Designing a minibinder for a plant UBX domain

The starting design is an 84-residue helical minibinder that rests two of its helices against the UBX domain of Putative plant UBX domain-containing protein 15 from Arabidopsis thaliana.

Target sequence: DRSVVCSISVRFPNGRRKQRKFLKSEPVQLLWSFCYSHMDESDNKAFKLVQAIPGASKTLDYGAEASFDQYGIANSIISVT

Starting binder: SSKKEILAMMRKILEASKEMVRRAGGKEKDIEKMSKGHMKAMKRVEDMPEDADEEVLNEALDKAFDELSAAVKKVVKEVEAAQQ

This is the structural model for those sequences.
Amino acid sequence: DRSVVCSISVRFPNGRRKQRKFLKSEPVQLLWSFCYSHMDESDNKAFKLVQAIPGASKTLDYGAEASFDQYGIANSIISVT
Amino acid sequence: SSKKEILAMMRKILEASKEMVRRAGGKEKDIEKMSKGHMKAMKRVEDMPEDADEEVLNEALDKAFDELSAAVKKVVKEVEAAQQ
């Protein structure tokens, strides 16, 4: 069901862009796991996730105990820094 | 990326932008002003073929993001100036 699924667009430091579908009810921590698994070894293993907001940005809190929907980042553009 | 996913992302950044304008003290008229260009950008994406190329869709999203960023900054500045 599309109403329960969202997408996250991820921009990696090497310029690569990947999109991943998640259930809105899934733990937001899965985003970090996804990003970690797609980092090249030449990139810094320590990274931050930053939500792209027009005119601003928001650093995401690692360790948040929330779903994608509760955390409010469903269908967001995220940069790995 | 599908056209549907890109439109969902375009709606998401618009909602984030509305929140920014409201937090700056903006009213519904300010939000409408900030949103007009982005609504047109979403319409242009809606009018694209369902099998539109992923790169073309991502370019449209990136352009819309940049334009919305400029619109948000302009409206927030106007709202803040009006409160002095």

Binder helix 1 sets E5 against target S7 and K21, M9 across target S7, S9, Q19 and N75, and K12 against the target loop around G72. From helix 3, binder N58 and D62 meet target R17, while F65, L68 and S69 gather around target P54. All structures and outcomes here are computed predictions, untested by experiment.

1. Problem: In the model, does changing N to D at position 58 tighten or loosen the complex? Solution: It loosens the modelled complex, so the starting design remains the current lead. Binder N58 lies against target R17 and hydrogen bonds to it, whereas D58 forms a salt bridge. Opposite charges look attractive, but the pairing may not repay the cost of stripping water from a carboxylate in this setting.

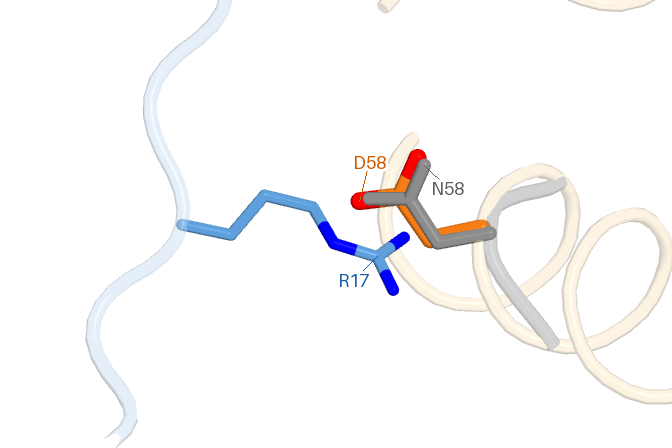
N to D at binder position 58 beside target R17, with the old side chain gray, the new one orange and the target blue. Only one of the repeated predictions is pictured each time, with dashes for its possible hydrogen bonds; a bond that most other predictions lack is treated as absent in the text.

2. Problem: Do A to R at position 8 and F to Y at position 65 make this a weaker binder? Solution: Yes, it is predicted to be far weaker, and both changes are dropped. Binder R8 touches target N75, as alanine does. Binder Y65 keeps the ring's contacts with target A52, I53 and P54 and adds a hydrogen bond to the I53 backbone. Elsewhere, hydrogen bonds to target Q19 and R17 disappear. The larger side chains may unsettle the fit, though this variant cannot apportion the blame.

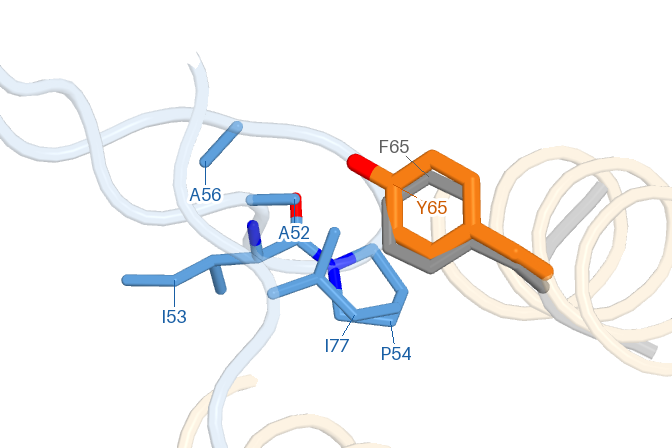
F to Y at binder position 65, with target A52, I53 and P54.

3. Problem: Compared with the current lead, does K to L at position 73 improve binding? Solution: No, predicted binding is on a par, and K73 stays. Either side chain rests on target G55, which suggests that this contact does not need a positive charge.

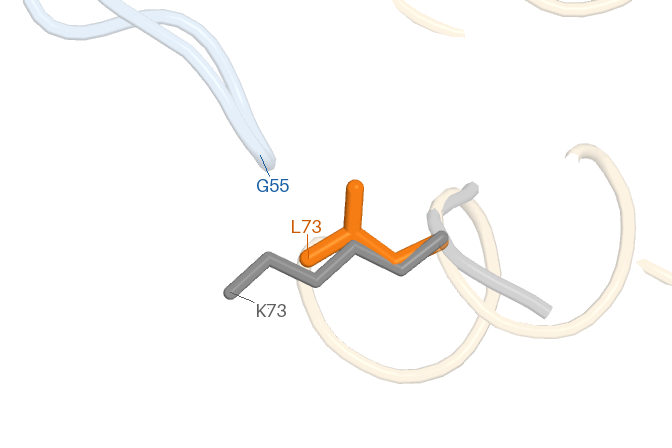
K to L at binder position 73, beside target G55.

4. Problem: Could E to D at position 5 boost affinity for the target? Solution: Yes, it is predicted to, and this variant becomes the current lead. Binder D5 preserves glutamate's hydrogen bond to target S7 and salt bridge with target K21. It also hydrogen bonds to target Q19, taking over from binder S1. The shorter side chain plausibly delivers the same charge to this polar patch with less flexibility to lose.

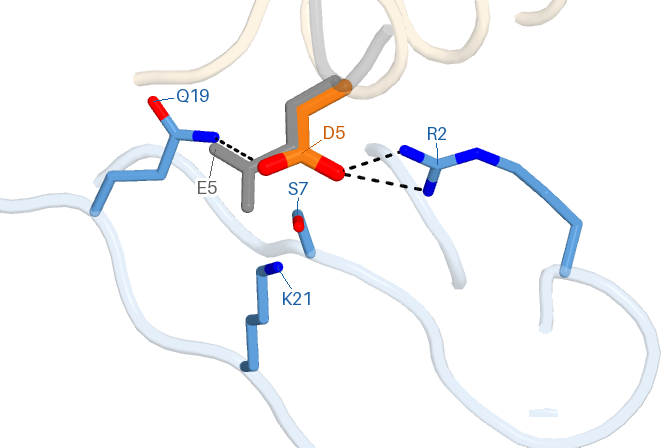
E to D at binder position 5, among target R2, S7, Q19 and K21.

5. Problem: Do M to E at position 9 and L to M at position 61 tighten or loosen the modelled complex? Solution: They loosen it greatly in the prediction, and neither is kept. In the current lead, binder M9 spreads over target S7, S9, Q19 and N75, and binder L61 leans on target I77. The variant cannot be placed reliably on the target, so its contacts are unknown. Burying a charge in place of methionine is a plausible cause, but the change at 61 may contribute.

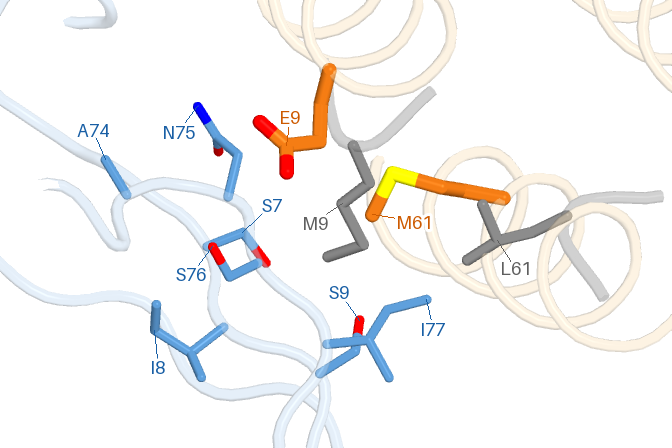
M to E at binder position 9 and L to M at 61, with target S7, S9, N75 and I77.

6. Problem: Does K to Q at position 4 make the binder weaker? Solution: No, it is predicted to be stronger, and Q4 joins D5 in the current lead. Both lysine and glutamine only graze target R2, so direct contact explains little. Removing a positive charge near that arginine probably eases repulsion, and in the new lead binder D5 forms a salt bridge with it.

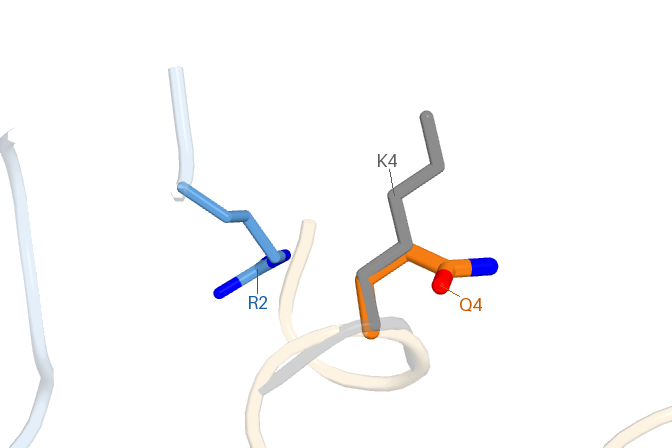
K to Q at binder position 4, beside target R2.

7. Problem: Does a variant with D to E at position 5 and M to E at position 20 bind better than the current lead? Solution: No, computed binding is about the same, and the lead stands. Binder E5 keeps the salt bridge with target K21 but gives up the one with R2 and the hydrogen bonds to S7 and Q19. Binder E20 touches target I53 as well as methionine's partner, A56. Since aspartate was preferred at 5 earlier, the two changes may offset each other.

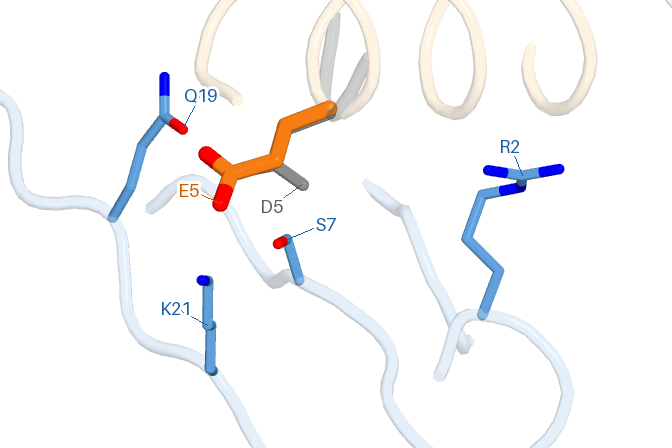
D to E at binder position 5, with target R2, S7, Q19 and K21.

8. Problem: Could M to Q at position 20 raise affinity? Solution: No, binding is expected to stay level, so M20 remains. The binder exchanges methionine's contact with target A56 for a hydrogen bond from glutamine to the backbone of target P54. The trade appears even, suggesting a position that tolerates polar and nonpolar side chains.

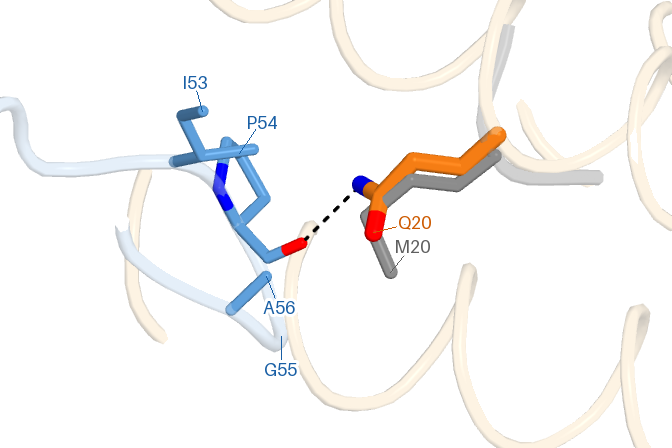
M to Q at binder position 20, near target P54 and A56.

9. Problem: In the model, do K to R at position 12 and S to E at position 69 tighten or loosen the complex? Solution: They loosen the predicted complex and are set aside. Binder R12 retains the hydrogen bond to the target G72 backbone but loses touch with I73. Binder E69 still hydrogen bonds to the target G55 backbone and now presses against that residue, while binder K73 loses its contact there. Bulkier side chains may fit these loops less well, but neither change is tested alone.

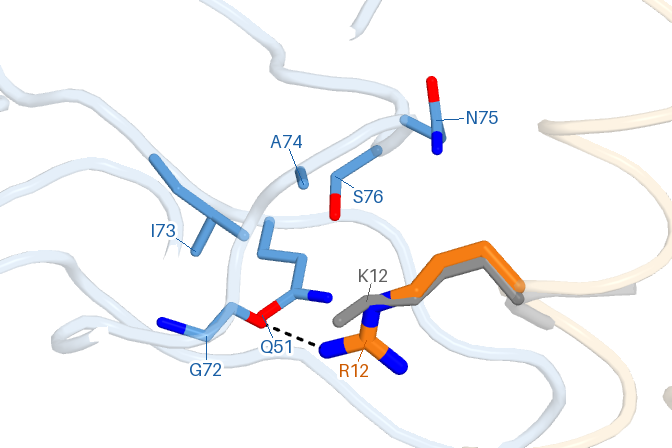
K to R at binder position 12, with target G72, I73, A74 and N75.

10. Problem: Do D to Y at position 5 and L to W at position 68 weaken binding? Solution: Yes, predicted binding is far weaker, and the current lead is unchanged. Binder Y5 lies across target R2, V5, C6, S7 and K21 without aspartate's salt bridges or hydrogen bonds. Binder W68, despite its size, hardly reaches target P54, on which leucine sits. Binder N58 also parts from target R17. Either change could be costly.

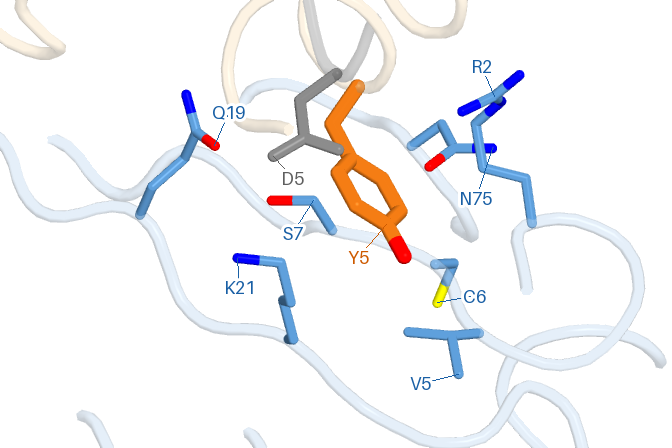
D to Y at binder position 5, with target R2, V5, C6, S7 and K21.

11. Problem: Against the current lead, does D to Y at position 5 alone improve binding? Solution: No, computed binding declines, and D5 stays. Tyrosine again replaces salt bridges to target R2 and K21 with broad surface contact, so this patch seems to value charge pairing above coverage. The decline is smaller than in the previous variant, implying that tryptophan at 68 adds a penalty there.

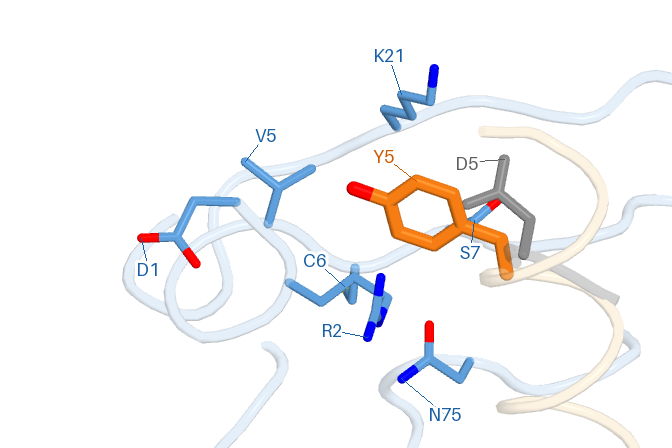
D to Y at binder position 5, near target D1, R2, S7 and K21.

12. Problem: Could F to Y at position 65, by itself, boost affinity? Solution: No, it is predicted to reduce binding, and F65 is retained. Both rings contact target A52, I53 and P54, and tyrosine adds a hydrogen bond to the I53 backbone. That bond may not compensate for taking a hydroxyl out of water and into a largely nonpolar site.

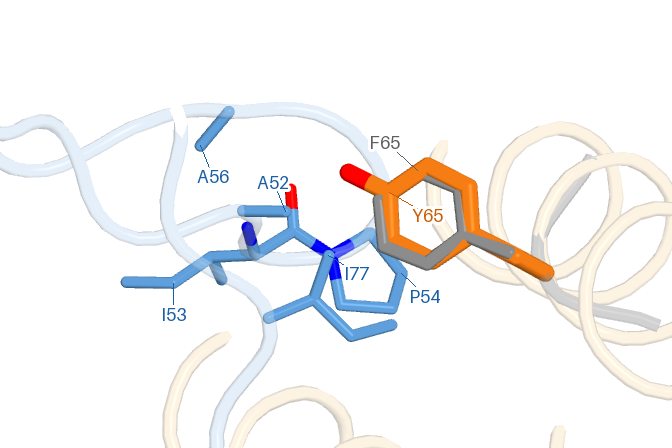
F to Y at binder position 65, among target A52, I53, P54 and I77.

13. Problem: Do N to D at position 58 and D to Y at position 62 tighten or loosen the modelled complex? Solution: They tighten it slightly in the prediction, and both enter the current lead. Binder Y62 gives up aspartate's salt bridges with target R11 and R17, but lies against S9, R11, R17 and I77 and hydrogen bonds to S9. Binder D58 now supplies a salt bridge to R17. D58 alone was unfavorable in the starting design, so the changes may be complementary, with one covering surface and the other replacing lost charge. Y62 is not tested separately.

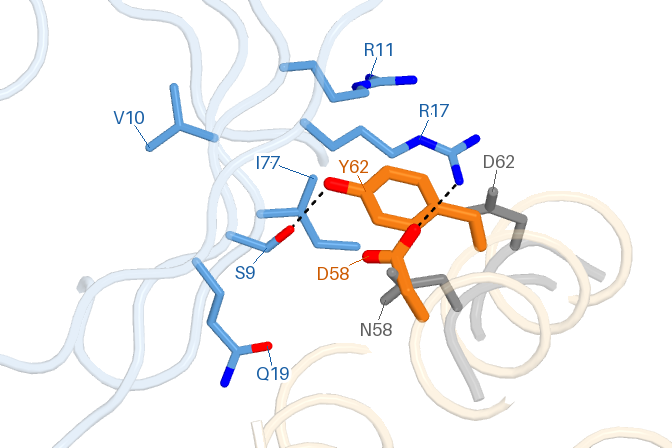
D to Y at binder position 62 and N to D at 58, with target S9, R11, R17 and I77.

14. Problem: Does D to E at position 58 make this a weaker binder? Solution: No, predicted binding is essentially unchanged, and D58 stays. Binder E58 rests against target R17 without aspartate's salt bridge, which suggests that this particular bridge is not decisive.

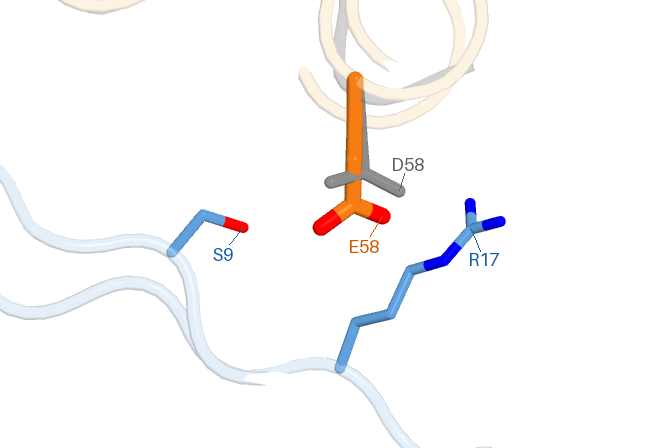
D to E at binder position 58, with target S9 and R17.

The best design overall is variant 13, which carries K to Q at position 4, E to D at 5, N to D at 58 and D to Y at 62. It is predicted to bind far better than the starting design, and its interface is modelled with confidence.

Final binder: SSKQDILAMMRKILEASKEMVRRAGGKEKDIEKMSKGHMKAMKRVEDMPEDADEEVLDEALYKAFDELSAAVKKVVKEVEAAQQ

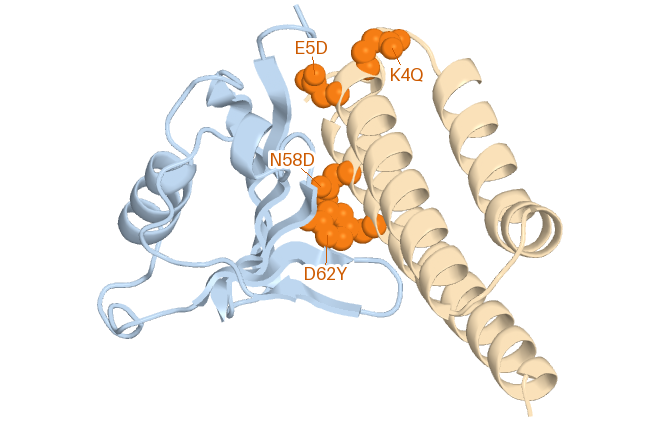
The whole final complex, with the target pale blue, the binder pale orange and the side chains that differ from the start as orange spheres.

On binder helix 1, the predictions favor a neutral residue at 4, near target R2, and a short acidic one at 5, facing target K21. They support keeping M9 against the target's strands and K12 at its G72 loop, although these were changed only in pairs. On helix 3, they favor phenylalanine at 65 against target A52, I53 and P54, with binder L61, L68 and S69 retained around it, and they slightly prefer Y62 combined with an acid at 58 near target R17. Binder positions 20 and 73 appear tolerant. The predictions argue against tyrosine at 5 or 65, lysine at 4 and, less directly, tryptophan at 68 or a charge at 9. On this surface, an added hydrogen bond or salt bridge does not by itself ensure better predicted binding.